The target was a protein annotated as a predicted HNH endonuclease, and the sequence used may represent only one of its domains. The binder was a helical miniprotein of 71 residues.

Target sequence: MKEIKLTPEMVLSVVDYNPSSGDFHWRWRQGRERTTLTWNSRFAFKKCSSINSDGYLMIMINGKAYPAHRLAWLIVYGTMPDGFIDHINRVRTDNRISNLRLVTHSENMQNRKIQKNNKSGYRGVSWDAKYGKWRARINASGKCINLGYHDTAELAAAAFEAARIKYHTV

Starting binder sequence: MEELLRRALRVLRREFPSFNGRSGEEVLAAVASMDSPEERRELVRRYLRHFAEMYPSRSVVRIAREALRRR

Predicted starting complex, target first:
Amino acid sequence: MKEIKLTPEMVLSVVDYNPSSGDFHWRWRQGRERTTLTWNSRFAFKKCSSINSDGYLMIMINGKAYPAHRLAWLIVYGTMPDGFIDHINRVRTDNRISNLRLVTHSENMQNRKIQKNNKSGYRGVSWDAKYGKWRARINASGKCINLGYHDTAELAAAAFEAARIKYHTV
Amino acid sequence: MEELLRRALRVLRREFPSFNGRSGEEVLAAVASMDSPEERRELVRRYLRHFAEMYPSRSVVRIAREALRRR
Repeated sequence: MKEIKLTPEMVLSVVDYNPSSGDFHWRWRQGRERTTLTWNSRFAFKKCSSINSDGYLMIMINGKAYPAHRLAWLIVYGTMPDGFIDHINRVRTDNRISNLRLVTHSENMQNRKIQKNNKSGYRGVSWDAKYGKWRARINASGKCINLGYHDTAELAAAAFEAARIKYHTV
Repeated sequence: MEELLRRALRVLRREFPSFNGRSGEEVLAAVASMDSPEERRELVRRYLRHFAEMYPSRSVVRIAREALRRR
């Protein structure tokens, strides 16, 4: 069975995502079939609200259900996360990009226990007193790109490093 | 209700160059074909609320609020 790689474009053809609120909404479906018009009348632009037994928001894309937090990561960063996505405030339906962190990077950092994390010198990472969190930002192509808010400087640094690989091709 | 949606589409296109109004045009067409005034109001209100949240604009928020007041 050939796997179809999910792309941000495929996801954004089905739903809209607001990184600041964490909300997903169904998009209007193309077509004039009666079933399509009925679906649009009932569901278009409604907030996606299907929650699985573990408390995660789930979104059906082309017949397959995906955790919304993984889709949020894909939309913002361009690739599926290599690992598990954790909800920083432990609210599993709060899918603001600033509330999501990649666990695999945390495990890799823990495997380097001898190297204590030093807060001085994290590039692109700053404390944001308004949100009470660490903010990651990266400059790419003359633009400052916001990489979200994180509970620790280490999480913000991980987001910066992932973005550096994506945006700094030179 | 259609007039409110048309106004919102003009605002969104003017204020947000990345805004794709295709779904709004399809909503207008669907609204024009609906028999139920209540269904028309609900669809337009849902559209306006969604896009007021996605594209922060005082003008779009004002239009969305007006849609809640109309019968």

The site on the target comprised strand residues D16, Y17, N18, D23 and H25, helical residues N40 to F43, and loop residues including R27, W28, Q30, A44, F45 and K46. In the starting design, the binder's second helix lay against target W28 and F45, while its third helix reached from these aromatic residues to the strands. All structures and outcomes were computed, with each effect obtained by comparing predicted interfaces, and none was measured.

## Variant 1: L43I and R46T

The calculation disfavored L43I with R46T relative to the starting design. Binder L43 had rested against target W28, while R46, also in the third helix, had hydrogen-bonded to the backbone of target N40, S41 and A44 and touched F45 and K46. The variant could not be placed reliably. Threonine is probably too short to replace those bonds, although the mutations were not tested separately.

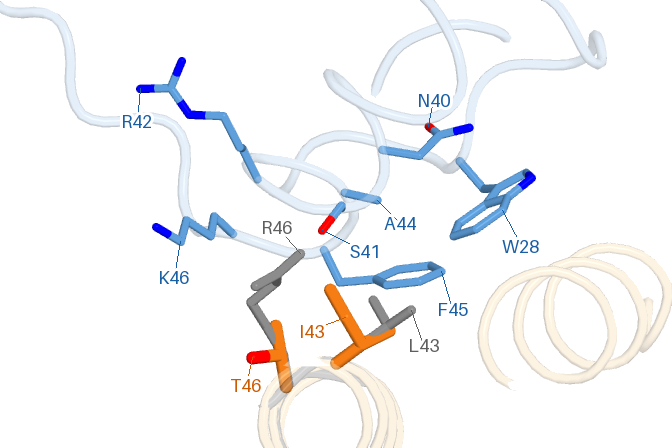
R46T and L43I laid onto the earlier pose near target W28, N40, S41 and A44 to K46, with old side chains in gray, new ones in orange and target residues in blue. Each close-up shows one of several predicted models, with close polar atoms joined by dashes; only those that persist from model to model count as bonds in the text.

## Variant 2: H50Y

H50Y was disfavored by the calculation. In the third helix, binder H50 had hydrogen-bonded to target D16 and nestled against D16, H25 and F45. Tyrosine also offers a ring and a hydrogen-bond donor, but no dependable pose emerged to explain the result.

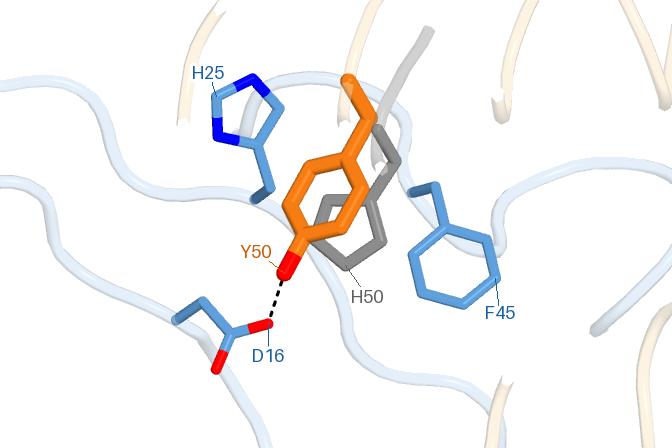
H50Y beside target D16, H25 and F45.

## Variant 3: H50R

The calculation disfavored H50R, and the binder's placement was again uncertain. Arginine could in principle pair with target D16, but its flexible chain may have been a poor substitute for a ring against H25 and F45.

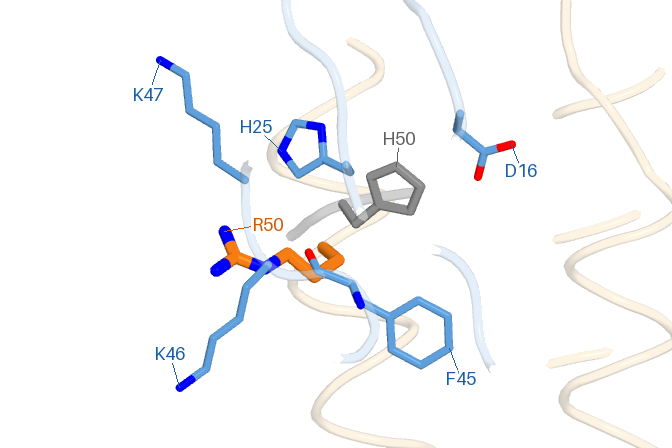
H50R with target D16, H25, F45, K46 and K47.

## Variant 4: E2T

E2T left the outcome essentially unchanged. Neither glutamate nor threonine at this position in the binder's first helix made lasting contact with the target. The starting design remained the running best.

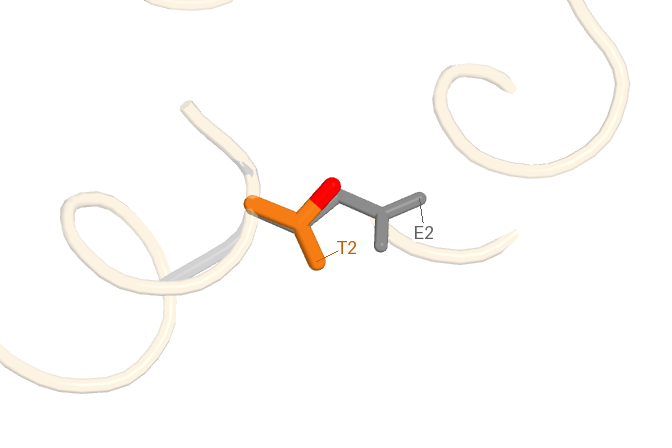
E2T, with the old binder laid onto the new pose and no target residue close enough to draw.

## Variant 5: F19R and H50Y

F19R with H50Y was favored by the calculation and became the running best. Binder F19, in a loop, had made no stable contact, whereas R19 formed a salt bridge with target D16, despite lying near the like charge of target R27. Y50 kept the histidine's contacts with D16, H25 and F45. The pose shifted: binder E53 gained a hydrogen bond to target H25, R46 moved away from the charge of target K46, and F51 left target F45.

Because H50Y alone had been disfavored, F19R made the difference in this background, plausibly by complementing D16. F19R was not tested on its own.

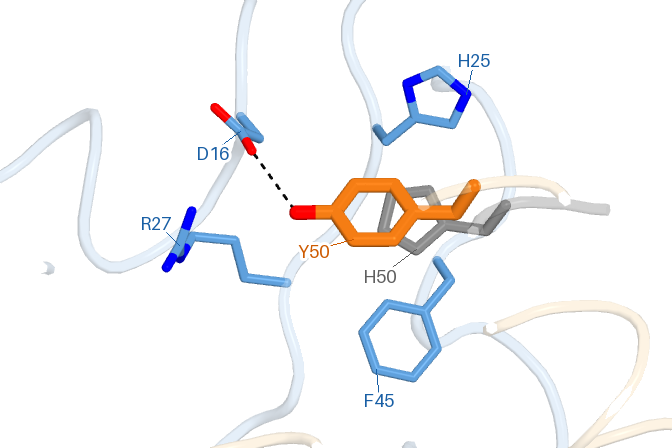
H50Y among target D16, H25, R27 and F45.

## Variant 6: R19V and Y50Q

The calculation strongly disfavored R19V with Y50Q, and no trustworthy pose was obtained. Valine could not maintain the salt bridge from binder R19 to target D16, and glutamine lacked the ring that Y50 had set against H25 and F45. Either loss, or both, could have been responsible.

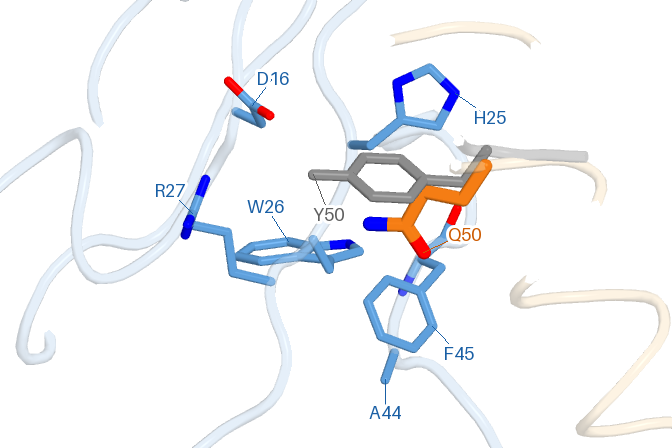
Y50Q laid onto the earlier pose, near target D16, H25, R27 and F45.

## Variant 7: M54R

M54R was favored by the calculation and was carried forward. In the third helix, binder M54 had lain against target D16, Y17 and N18. Arginine still touched D16 and N18, and added a salt bridge to D16 and a hydrogen bond to the Y17 backbone. Binder R19 lost its own bridge to D16, and E53 its bond to target H25. A long, positive side chain apparently suited this acidic, polar strand well enough to outweigh those losses.

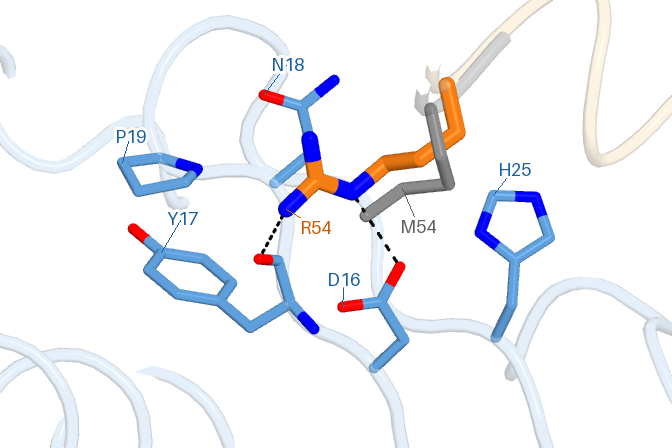
M54R beside target D16, Y17, N18, P19 and H25.

## Variant 8: S23D

The calculation favored S23D, giving a new running best. In the second helix, binder S23 had touched target W28. Aspartate retained that contact, reached F45 and formed a salt bridge with target R27. The new charge pair probably accounted for the gain, even though binder R22 now lay close to R27 and E26 lost a hydrogen bond to W28.

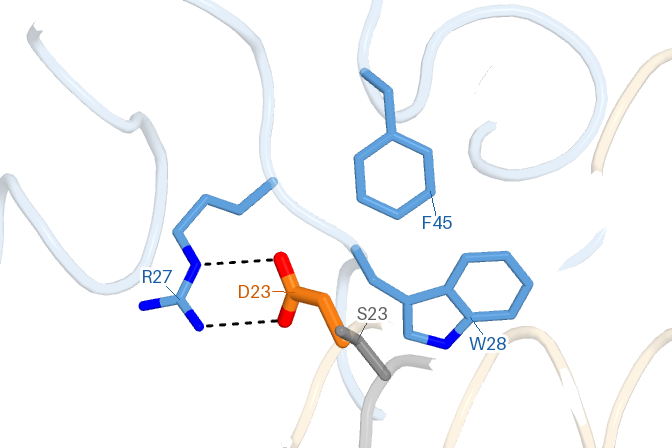
S23D with target R27, W28 and F45.

## Variant 9: R22T and R54N

Together, R22T and R54N were strongly disfavored by the calculation. Binder T22 escaped the likely repulsion from target R27 but gave up the arginine's contact with Q30. Binder N54 hydrogen-bonded to target N18 but lost the D16 salt bridge and the Y17 backbone bond. Elsewhere, binder E26 regained its bond to W28 and R46 drew away from F45. Shortening and neutralizing position 54 was a likely cause, though it was not isolated.

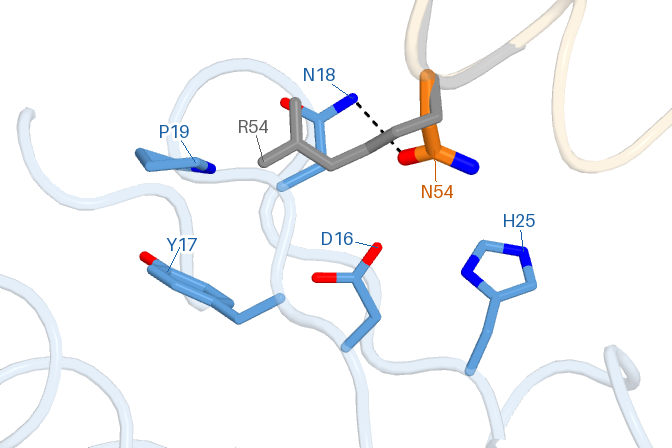
R54N near target D16, Y17, N18, P19 and H25.

## Variant 10: E26D and R54E

E26D combined with R54E was disfavored by the calculation. Binder D26, in the second helix, stayed against target W28 and added a hydrogen bond to Q30. Binder E54 exchanged the bonds to D16 and Y17 for hydrogen bonds to target N18 and S21, and lay against H25 and the like-charged target D23. Binder R19 and Y55 picked up interactions with D16. The new bonds evidently did not compensate, perhaps because an acid now faced an acidic patch.

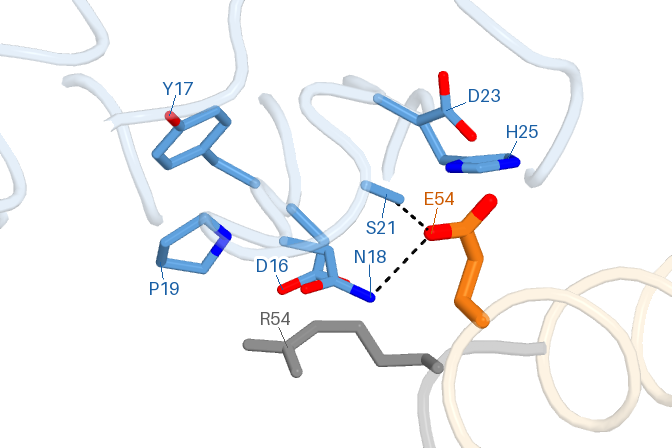
R54E near target D16, N18, S21, D23 and H25.

## Variant 11: E26S and L43H

The calculation strongly disfavored E26S with L43H. Binder S26 remained against target W28 and hydrogen-bonded to it. Binder L43 had covered target W28 and F45, but H43 instead hydrogen-bonded to S41. As the pose shifted, binder R46 lost F45 and approached the charge of target K46, Y50 lost its snug fit against D16, and F51 returned to F45. Trading hydrophobic cover for polar bonds may have been costly, although a contribution from E26S could not be excluded.

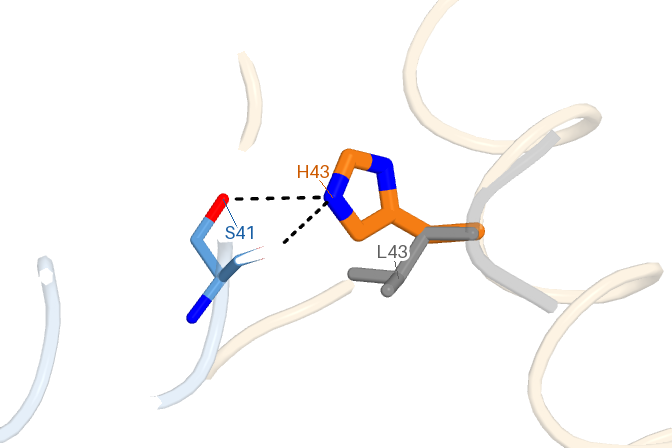
L43H beside target S41, with the old binder laid onto the new pose.

## Variant 12: E2T and V60S

E2T with V60S was favored by the calculation, and both mutations entered the running best. These positions, in the binder's first and fourth helices, had no persistent target contact before or after, and binder D23 lost its contact with target W28. The contacts therefore did not explain the gain. E2T had been neutral in the starting design, but V60S was never tested alone.

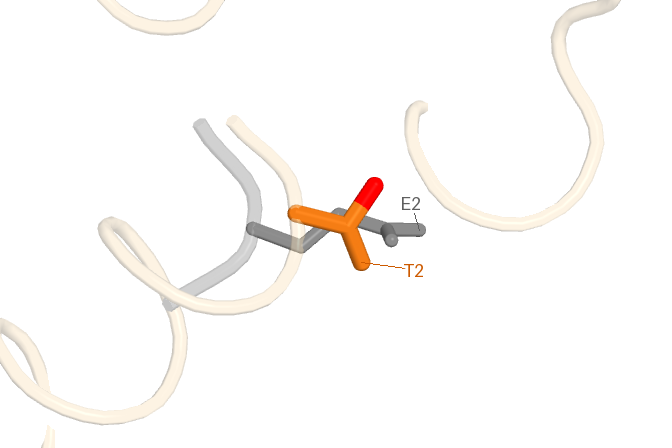
E2T, with the old binder laid onto the new pose and no target residue within drawing range.

## Variant 13: N20W and R46K

The calculation disfavored N20W with R46K. Binder loop position 20 did not engage the target with either side chain. Lysine at binder position 46 kept the backbone bonds to target S41 and A44 and still touched target K46, but lost N40 and F45. Binder R22 and E26 gained hydrogen bonds to target W28, while V27 lost contact with it. Arginine's broad guanidinium group may fit this stretch of backbone better than lysine's amine, although N20W could also have contributed.

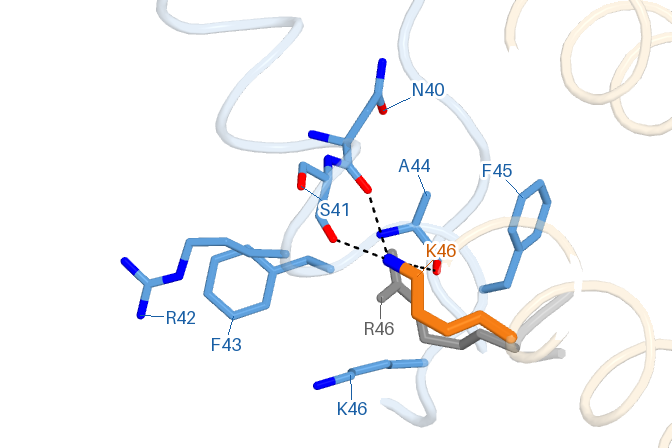
R46K along target N40 to K46.

## Variant 14: S59P

S59P was disfavored by the calculation. Neither residue at this fourth-helix position held a contact with the target, and binder R19 merely replaced R22 near the charge of target R27. The contacts offered no clear explanation, though proline may have disturbed the binder's local backbone.

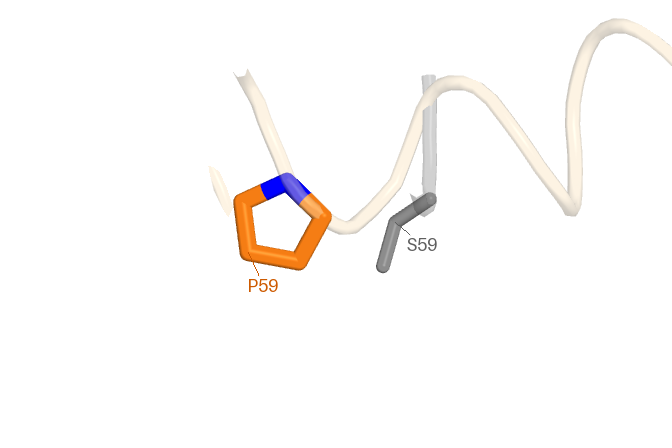
S59P, with the old binder laid onto the new pose and no target residue near enough to show.

## Variant 15: E25R and S59P

The calculation disfavored E25R paired with S59P. Binder position 25, in the second helix, made no sustained target contact with either charge, and position 59 again made none. S59P had already been disfavored alone, so the result said little about E25R.

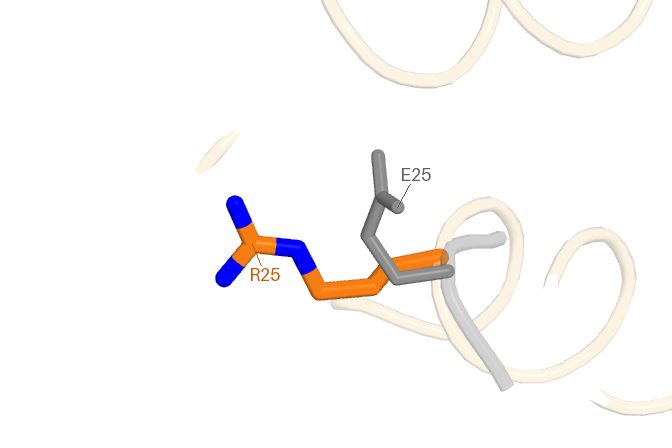
E25R, with no target residue close enough to draw.

## Variant 16: D23E and R54A

D23E with R54A was disfavored by the calculation. Binder E23 preserved the salt bridge to target R27 and the contact with F45, and now also touched W28 and hydrogen-bonded to its backbone. Binder A54 only grazed target D16, losing the salt bridge, the Y17 backbone bond and the N18 contact. Binder L43 also left F45, and R22 moved away from R27. Because position 23 kept its interactions, R54A was the more probable cause.

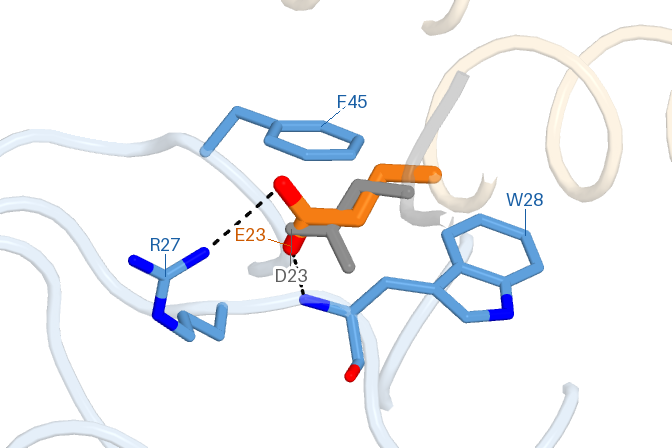
D23E with target R27, W28 and F45.

## The final design and its interface

The best design overall was variant 12, which carried E2T, F19R, S23D, H50Y, M54R and V60S. The calculation strongly favored it over the starting design, and its interface was predicted with confidence.

Final binder sequence: MTELLRRALRVLRREFPSRNGRDGEEVLAAVASMDSPEERRELVRRYLRYFAERYPSRSSVRIAREALRRR

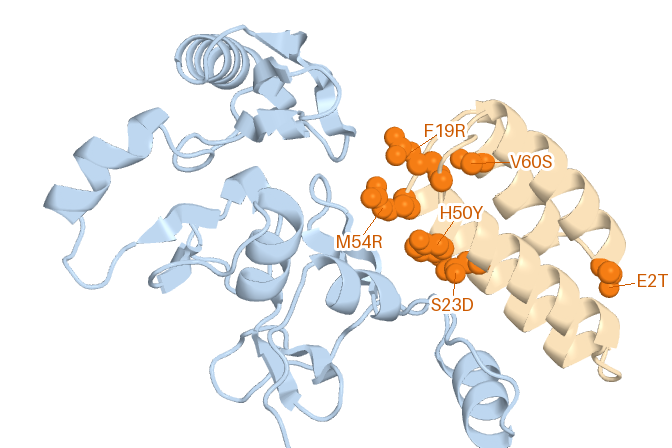
The final complex, with the target in pale blue, the binder in pale orange and the side chains that differ from the start as orange spheres.

The predictions favored a hydrophobic center flanked by complementary charges. Binder V27, A30, L43 and Y47, together with E26, covered the aromatic patch formed by target W28 and F45. On one side, an acid at binder position 23 paired with target R27. On the other, arginine at position 54 paired with target D16 and bonded to the Y17 backbone. Arginine at position 46 bonded to the backbone of target N40, S41 and A44. Position 50 accommodated a hydrogen-bonding ring against D16, H25 and F45, although tyrosine was favored there only alongside R19, which itself had no steady contact in the final interface.

The predictions argued against short or acidic side chains at binder position 54, replacement of R46 or L43, and arginine or glutamine at position 50, though most of this evidence came from paired mutations. Proline at position 59 was disfavored even alone. Added hydrogen bonds did not rescue variants that gave up the D16 salt bridge from position 54 or leucine's cover of W28 and F45.